Student: The target is a dUTP diphosphatase from a viral metagenome.

Target sequence: MEQKTNSKCIRFVVDDERAVVPAKAHPSDIGYDLTAIDVFKQISESITLFETGIRVSPPEGYYLEILPRSSMSKTGYMLANSVGTIDPDYTGTLKIALIKVAKELPDIKLPFTRCQLVLRKAEYAEMVQVESLDKTTRGEGGFGSSDKK

Starting minibinder: GELSDEEAVARARRFFAKVLKKNPEFTAPEEALKKLEPKPEDEGYRSFELPIKDKFGEPMVMTTRVPVKQ

This is the structural model for those sequences.
Amino acid sequence: MEQKTNSKCIRFVVDDERAVVPAKAHPSDIGYDLTAIDVFKQISESITLFETGIRVSPPEGYYLEILPRSSMSKTGYMLANSVGTIDPDYTGTLKIALIKVAKELPDIKLPFTRCQLVLRKAEYAEMVQVESLDKTTRGEGGFGSSDKK
Amino acid sequence: GELSDEEAVARARRFFAKVLKKNPEFTAPEEALKKLEPKPEDEGYRSFELPIKDKFGEPMVMTTRVPVKQ
């Protein structure tokens, strides 16, 4: 069997007939639309975990992130975990954690397509403890400290 | 009761048909459904894939599993 090492694809599994297949809105988009189809779990008064019915498997050396689409900003909801990092070996259905930013907002109407899947190259490195770091011009500066010369 | 291969295929076809009805921008060729080798994580299931195309003609592969045990 000839090995195909130059083909890159995201494999996905549909576990629910209600699932919305991840799709690009435009051919040049990086992200694939991801749709919440049901409530999975109510975490708190303001935070709900939603089911997508989709499982994903990225190509080796990559992982997937769940990010908001720009239209999420108009809904009054946010991703509760900011970015959903999906470990490459996670095989459960994808969940979307959303927080309602104001109490008076209506509940999300399902199906809800304001998130996207983005493929990212995985970079692994060892954490190595050292006693000191090399000196730099920045030093311990940050948070706007670079205004000086 | 275990499902036969033929009944598992029939259930997979019905499942994919329902998904495609809900996702009309995707198309699948006739007779494209393929049975997959079982994975350890899917013990007790029969897995199937269906090649599809999105609205731009780009190929994708949709997969599902059918329980075959009692």

Tutor: All structures and binding effects here are computed predictions, not measurements.

Student: What does F26->Y / I52->F do?

Tutor: Predicted affinity decreases sharply. Binder F26 rests against target V21 and A23, while I52 only grazes target F12 and V21. With both enlarged, the binder has no reliable placement. Crowding is plausible, but either swap could be responsible.

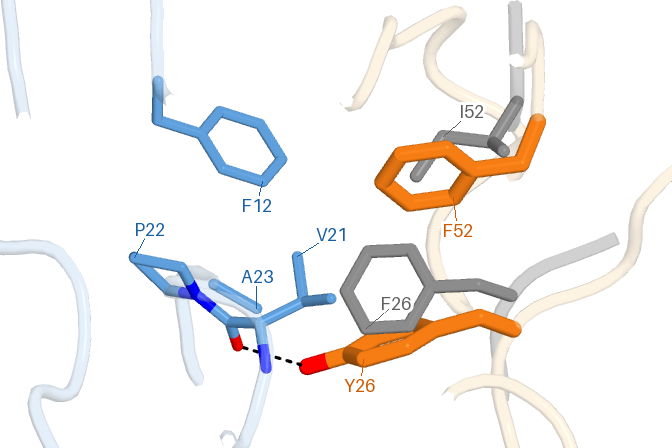
F26->Y / I52->F near target F12, V21, P22 and A23, with old side chains gray, new ones orange and target residues blue. In every panel, a dashed line is a polar contact in that particular model; some don't hold up in repeat predictions, and the text doesn't count them.

Student: And K22->L, in the binder's first helix?

Tutor: This is a better predicted binder and becomes the parent. Lysine hardly reaches target E17 and R18, whereas leucine settles against R18. It probably suits the arginine's hydrocarbon stem without bringing another positive charge near it.

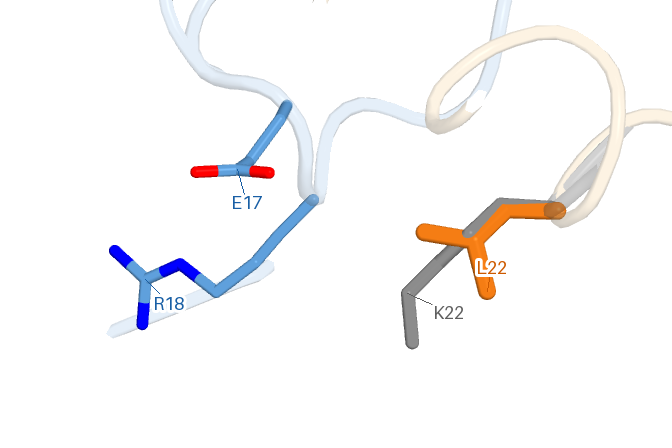
K22->L beside target E17 and R18.

Student: What about F15->V in the same helix?

Tutor: Predicted affinity falls steeply. The phenylalanine lies across target V14, D15, D16 and E17, and with valine the binding arrangement becomes uncertain. This parent seems to depend on the ring's broad coverage.

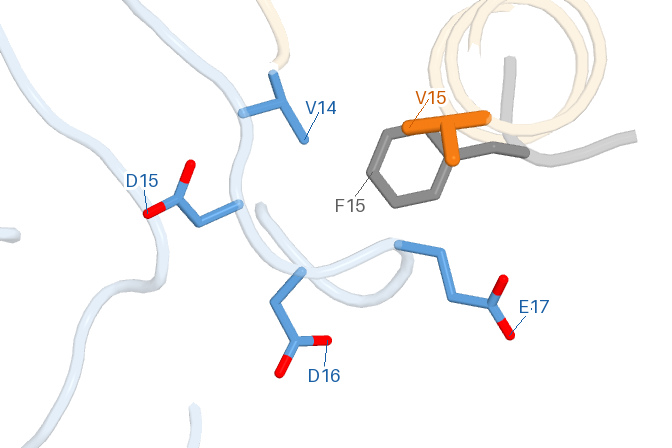
F15->V beside target V14 through E17.

Student: How does L22->M / F56->M fare?

Tutor: It is a much poorer predicted binder. Binder residue 22 still meets target R18, and residue 56 still meets target H26 and P27, so the contacts don't explain the drop. Flexible methionines may fit less snugly.

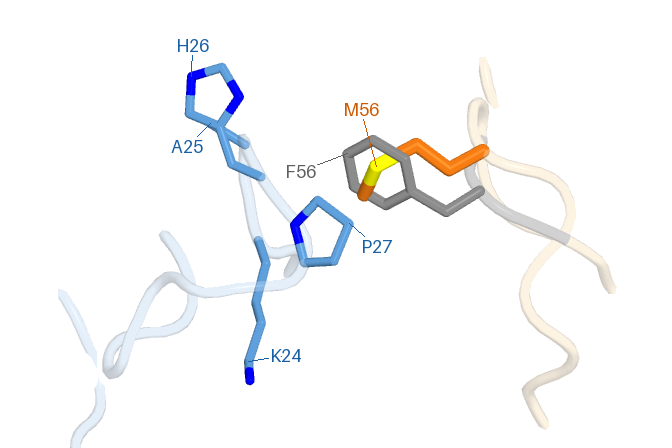
F56->M beside target K24, A25, H26 and P27.

Student: What happens with K18->R / E58->R?

Tutor: Predicted affinity decreases. Arginine at binder position 18 keeps the salt bridge to target E17. At 58, where glutamate has little contact, arginine hydrogen-bonds to the backbone of target P27 but sits near the positive target K24. That repulsion may contribute, though neither swap appears alone.

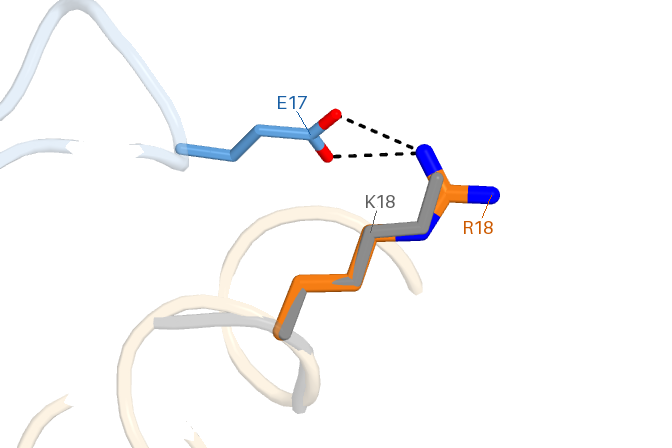
K18->R beside target E17.

Student: And N23->H / I52->L?

Tutor: The design is a far poorer predicted binder, with no dependable docking. In the parent, N23 hydrogen-bonds to the backbone of target A19 and V21, while I52 is marginal. A histidine ring may not fit against that loop, but the leucine could also matter.

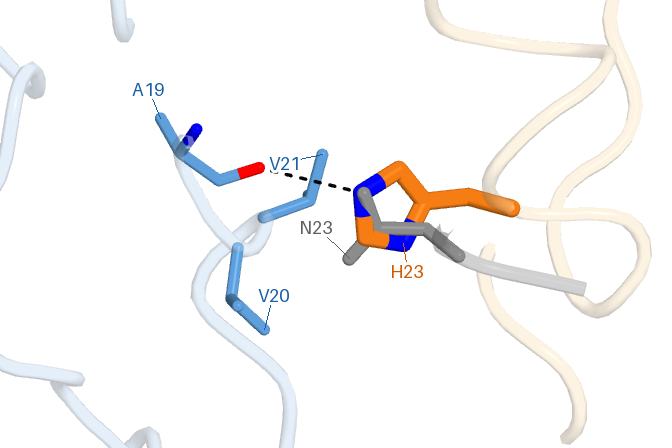
N23->H beside target A19, V20 and V21.

Student: What about T63->I / T64->H, on the binder's second strand?

Tutor: Predicted affinity increases, and both swaps carry forward. This strand pairs with a target strand. Like threonine, I63 touches target V13 and bonds backbone to backbone with V14, but it adds a backbone bond to F12 and side-chain contact with R11. H64 preserves the hydrogen bond to target V14's backbone, and binder E49 gains a salt bridge to target R11. Tighter pairing may explain the pair's gain.

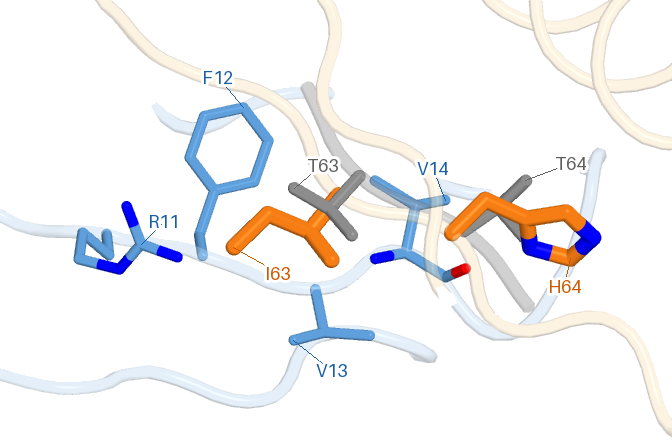
T63->I / T64->H along target R11, F12, V13 and V14.

Student: What does F15->W do?

Tutor: It gives a much poorer predicted binder. Tryptophan covers the same target stretch as phenylalanine and adds a hydrogen bond to V14's backbone. However, binder V19, L22 and N23 lose contacts with target E17, R18 and A19, respectively. The larger ring may push the helix off that loop.

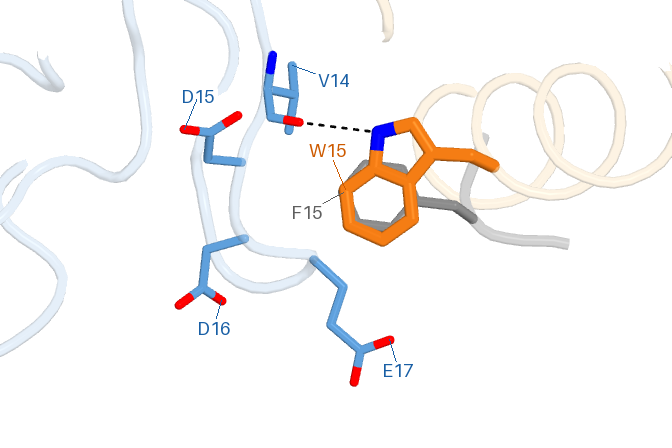
F15->W beside target V14 through E17.

Student: And K18->N / M60->K?

Tutor: There is a large decrease in predicted affinity. Binder N18 has a hydrogen bond to target E17 in place of the salt bridge. K60 gives up methionine's contact with target F12, and binder E49 loses its bridge to target R11. Both charge pairing and nonpolar contact suffer, so either swap could be costly.

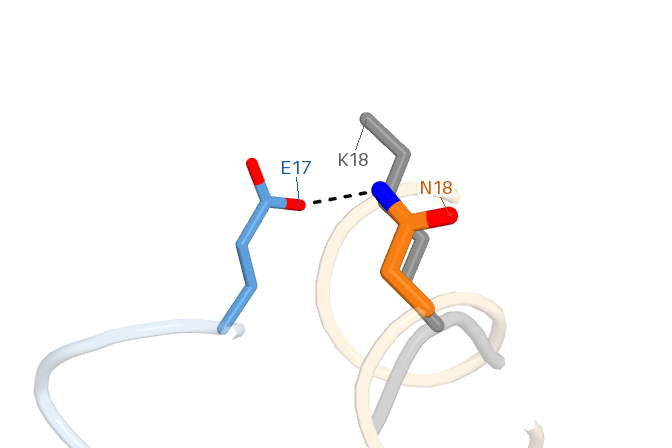
K18->N beside target E17.

Student: How about M60->W / H64->V?

Tutor: This one is a poorer predicted binder. W60 keeps target F12 and also reaches Y32, and binder R65 gains a salt bridge to target D15. But valine's side chain cannot replace histidine's hydrogen bond to target V14. That loss may outweigh the gains, unless tryptophan's bulk is itself a problem.

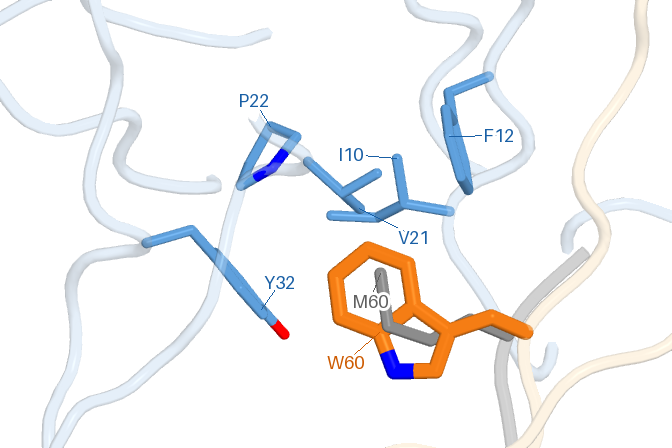
M60->W among target I10, F12, V21, P22 and Y32.

Student: What does H64->K do?

Tutor: Predicted affinity decreases greatly. Lysine only brushes target V14 and D15, and the hydrogen bond to V14's backbone disappears. Threonine and histidine both make that bond, which suggests the position needs a well-placed polar group rather than a long, flexible one.

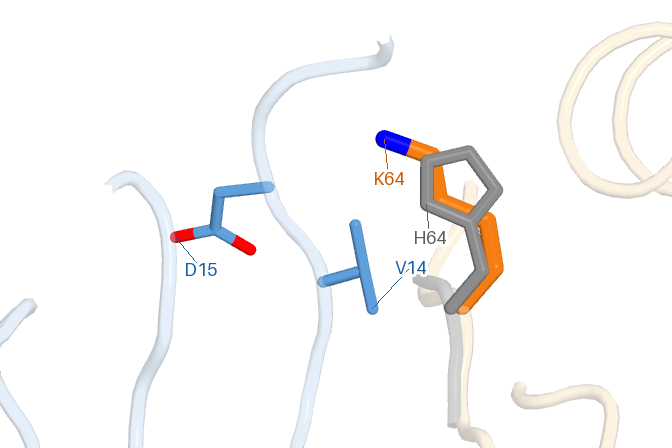
H64->K beside target V14 and D15.

Student: And N23->V / E49->Q?

Tutor: The result is a far poorer predicted binder, whose position on the target is uncertain. Valine lacks the polar group that bonds to target A19 and V21, and glutamine lacks the charge that pairs with target R11. Their effects can't be separated.

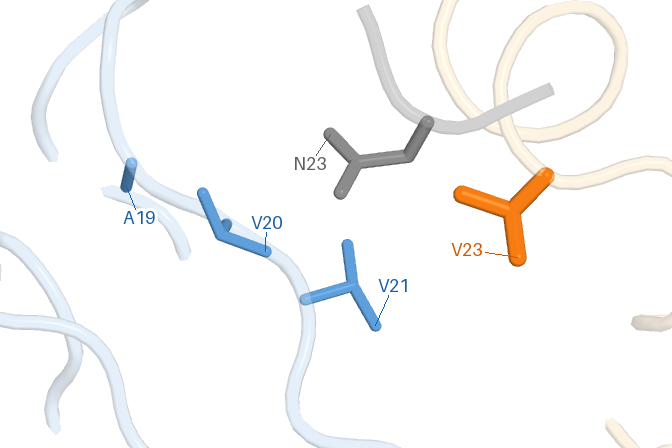
N23->V beside target A19, V20 and V21.

Student: What about F15->L / I63->V?

Tutor: Predicted affinity drops substantially. Binder L15 keeps target V14 and E17 but loses D15 and D16. V63 retains the backbone pairing and target V13 but no longer reaches R11. Both side chains shrink, and reduced coverage at either site may be the cause.

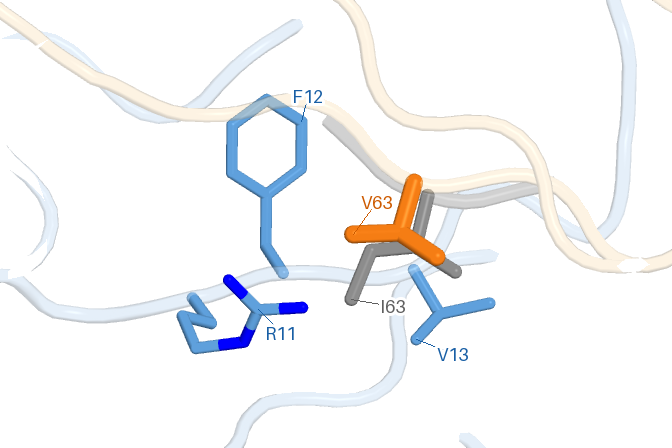
I63->V beside target R11, F12 and V13.

Student: How does I63->Y compare?

Tutor: It makes a poorer predicted binder. Tyrosine still touches target V13 and now hydrogen-bonds to R11, but the backbone bond to F12 is lost, as is the bridge from binder E49 to R11. Isoleucine's compact, branched shape seems to suit this strand pairing better.

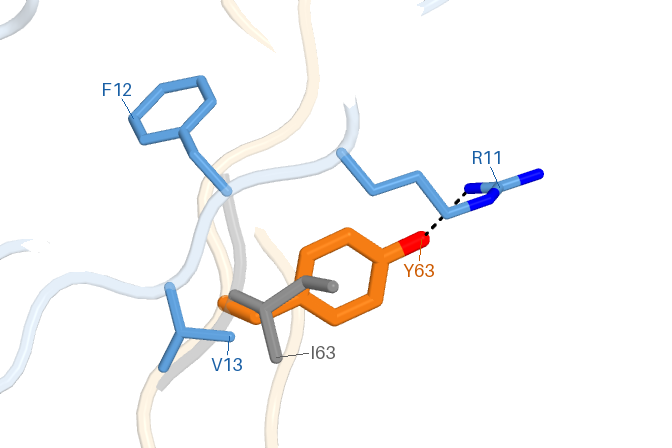
I63->Y beside target R11, F12 and V13.

Student: What happens with N23->S / V61->I?

Tutor: Predicted affinity increases, making this the parent. Serine keeps the hydrogen bond to target V21's backbone while giving up A19 and V20. Where valine only skims target R11 and F12, I61 lies against C9 and R11 and pairs with the backbone of I10 and F12. Binder H64 and R65 also gain hydrogen bonds to target D15. The extended pairing is a likely explanation, though serine may contribute too.

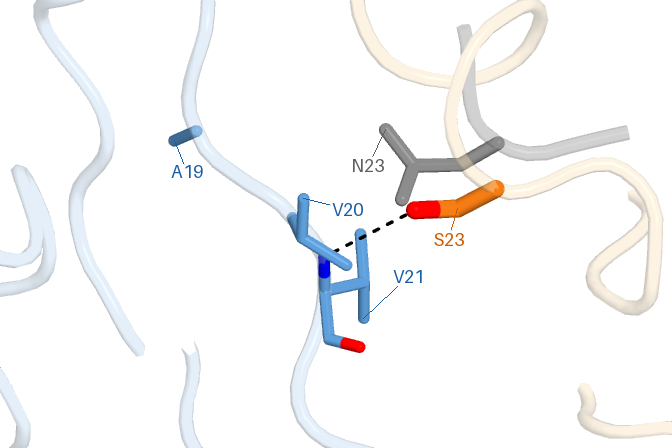
N23->S beside target A19, V20 and V21.

Student: And V9->A / F15->V?

Tutor: Predicted affinity is about unchanged, so the parent stays. Binder residue 9 has no lasting target contact either way. V15 touches only target E17, and binder H64 and R65 lose their bonds to target D15. The contacts don't explain why F15->V is tolerated now. The improved strand pairing may compensate, or V9->A may play a part.

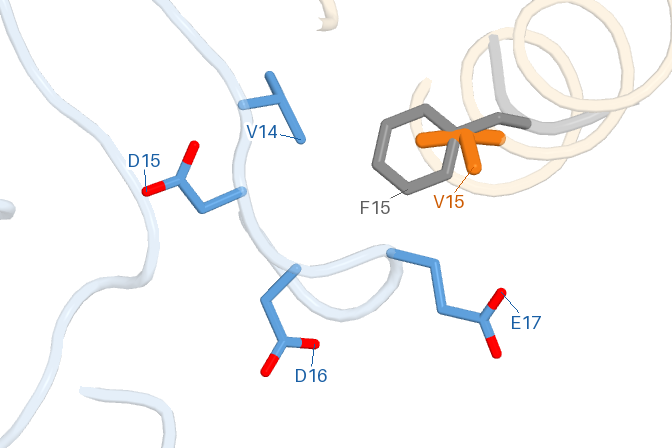
F15->V beside target V14 through E17.

Student: Which design is best overall?

Tutor: The one carrying K22->L / N23->S / V61->I / T63->I / T64->H. It is a far better predicted binder than the start, with a confidently modelled interface.

Final sequence: GELSDEEAVARARRFFAKVLKLSPEFTAPEEALKKLEPKPEDEGYRSFELPIKDKFGEPMIMIHRVPVKQ

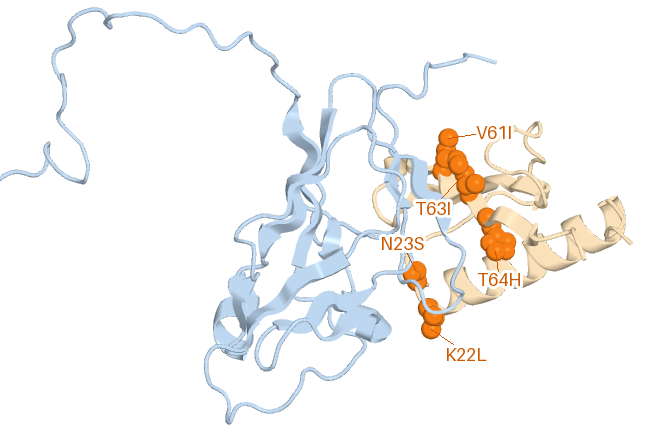
The final complex, with the target pale blue, the binder pale orange and side chains that differ from the start as orange spheres.

Student: So what does this target want from a binder?

Tutor: The predictions favor a strand paired along target I10 to D15. On the binder, that means isoleucines at 61 and 63, methionines at 60 and 62 against target F12, and a hydrogen-bonding side chain such as histidine at 64. Beside the target's following loop, they favor phenylalanine at 15, leucine at 22 against target R18, and a small polar residue at 23 for target V21's backbone.

The best design also keeps binder F26 and F56 against the target stretch from V21 to P27. Its binder K18, E49, E58 and R65 pair with opposite charges on target E17, R11, K24 and D15, respectively.

The predictions disfavor tryptophan at binder position 15, tyrosine at 63 and lysine at 64. Shrinking 15 is risky, though tolerated in one setting. Paired swaps argue more tentatively against positive charges at 58 or 60 and against histidine or valine at 23. An added hydrogen bond appears to be poor compensation when neighboring contacts are lost.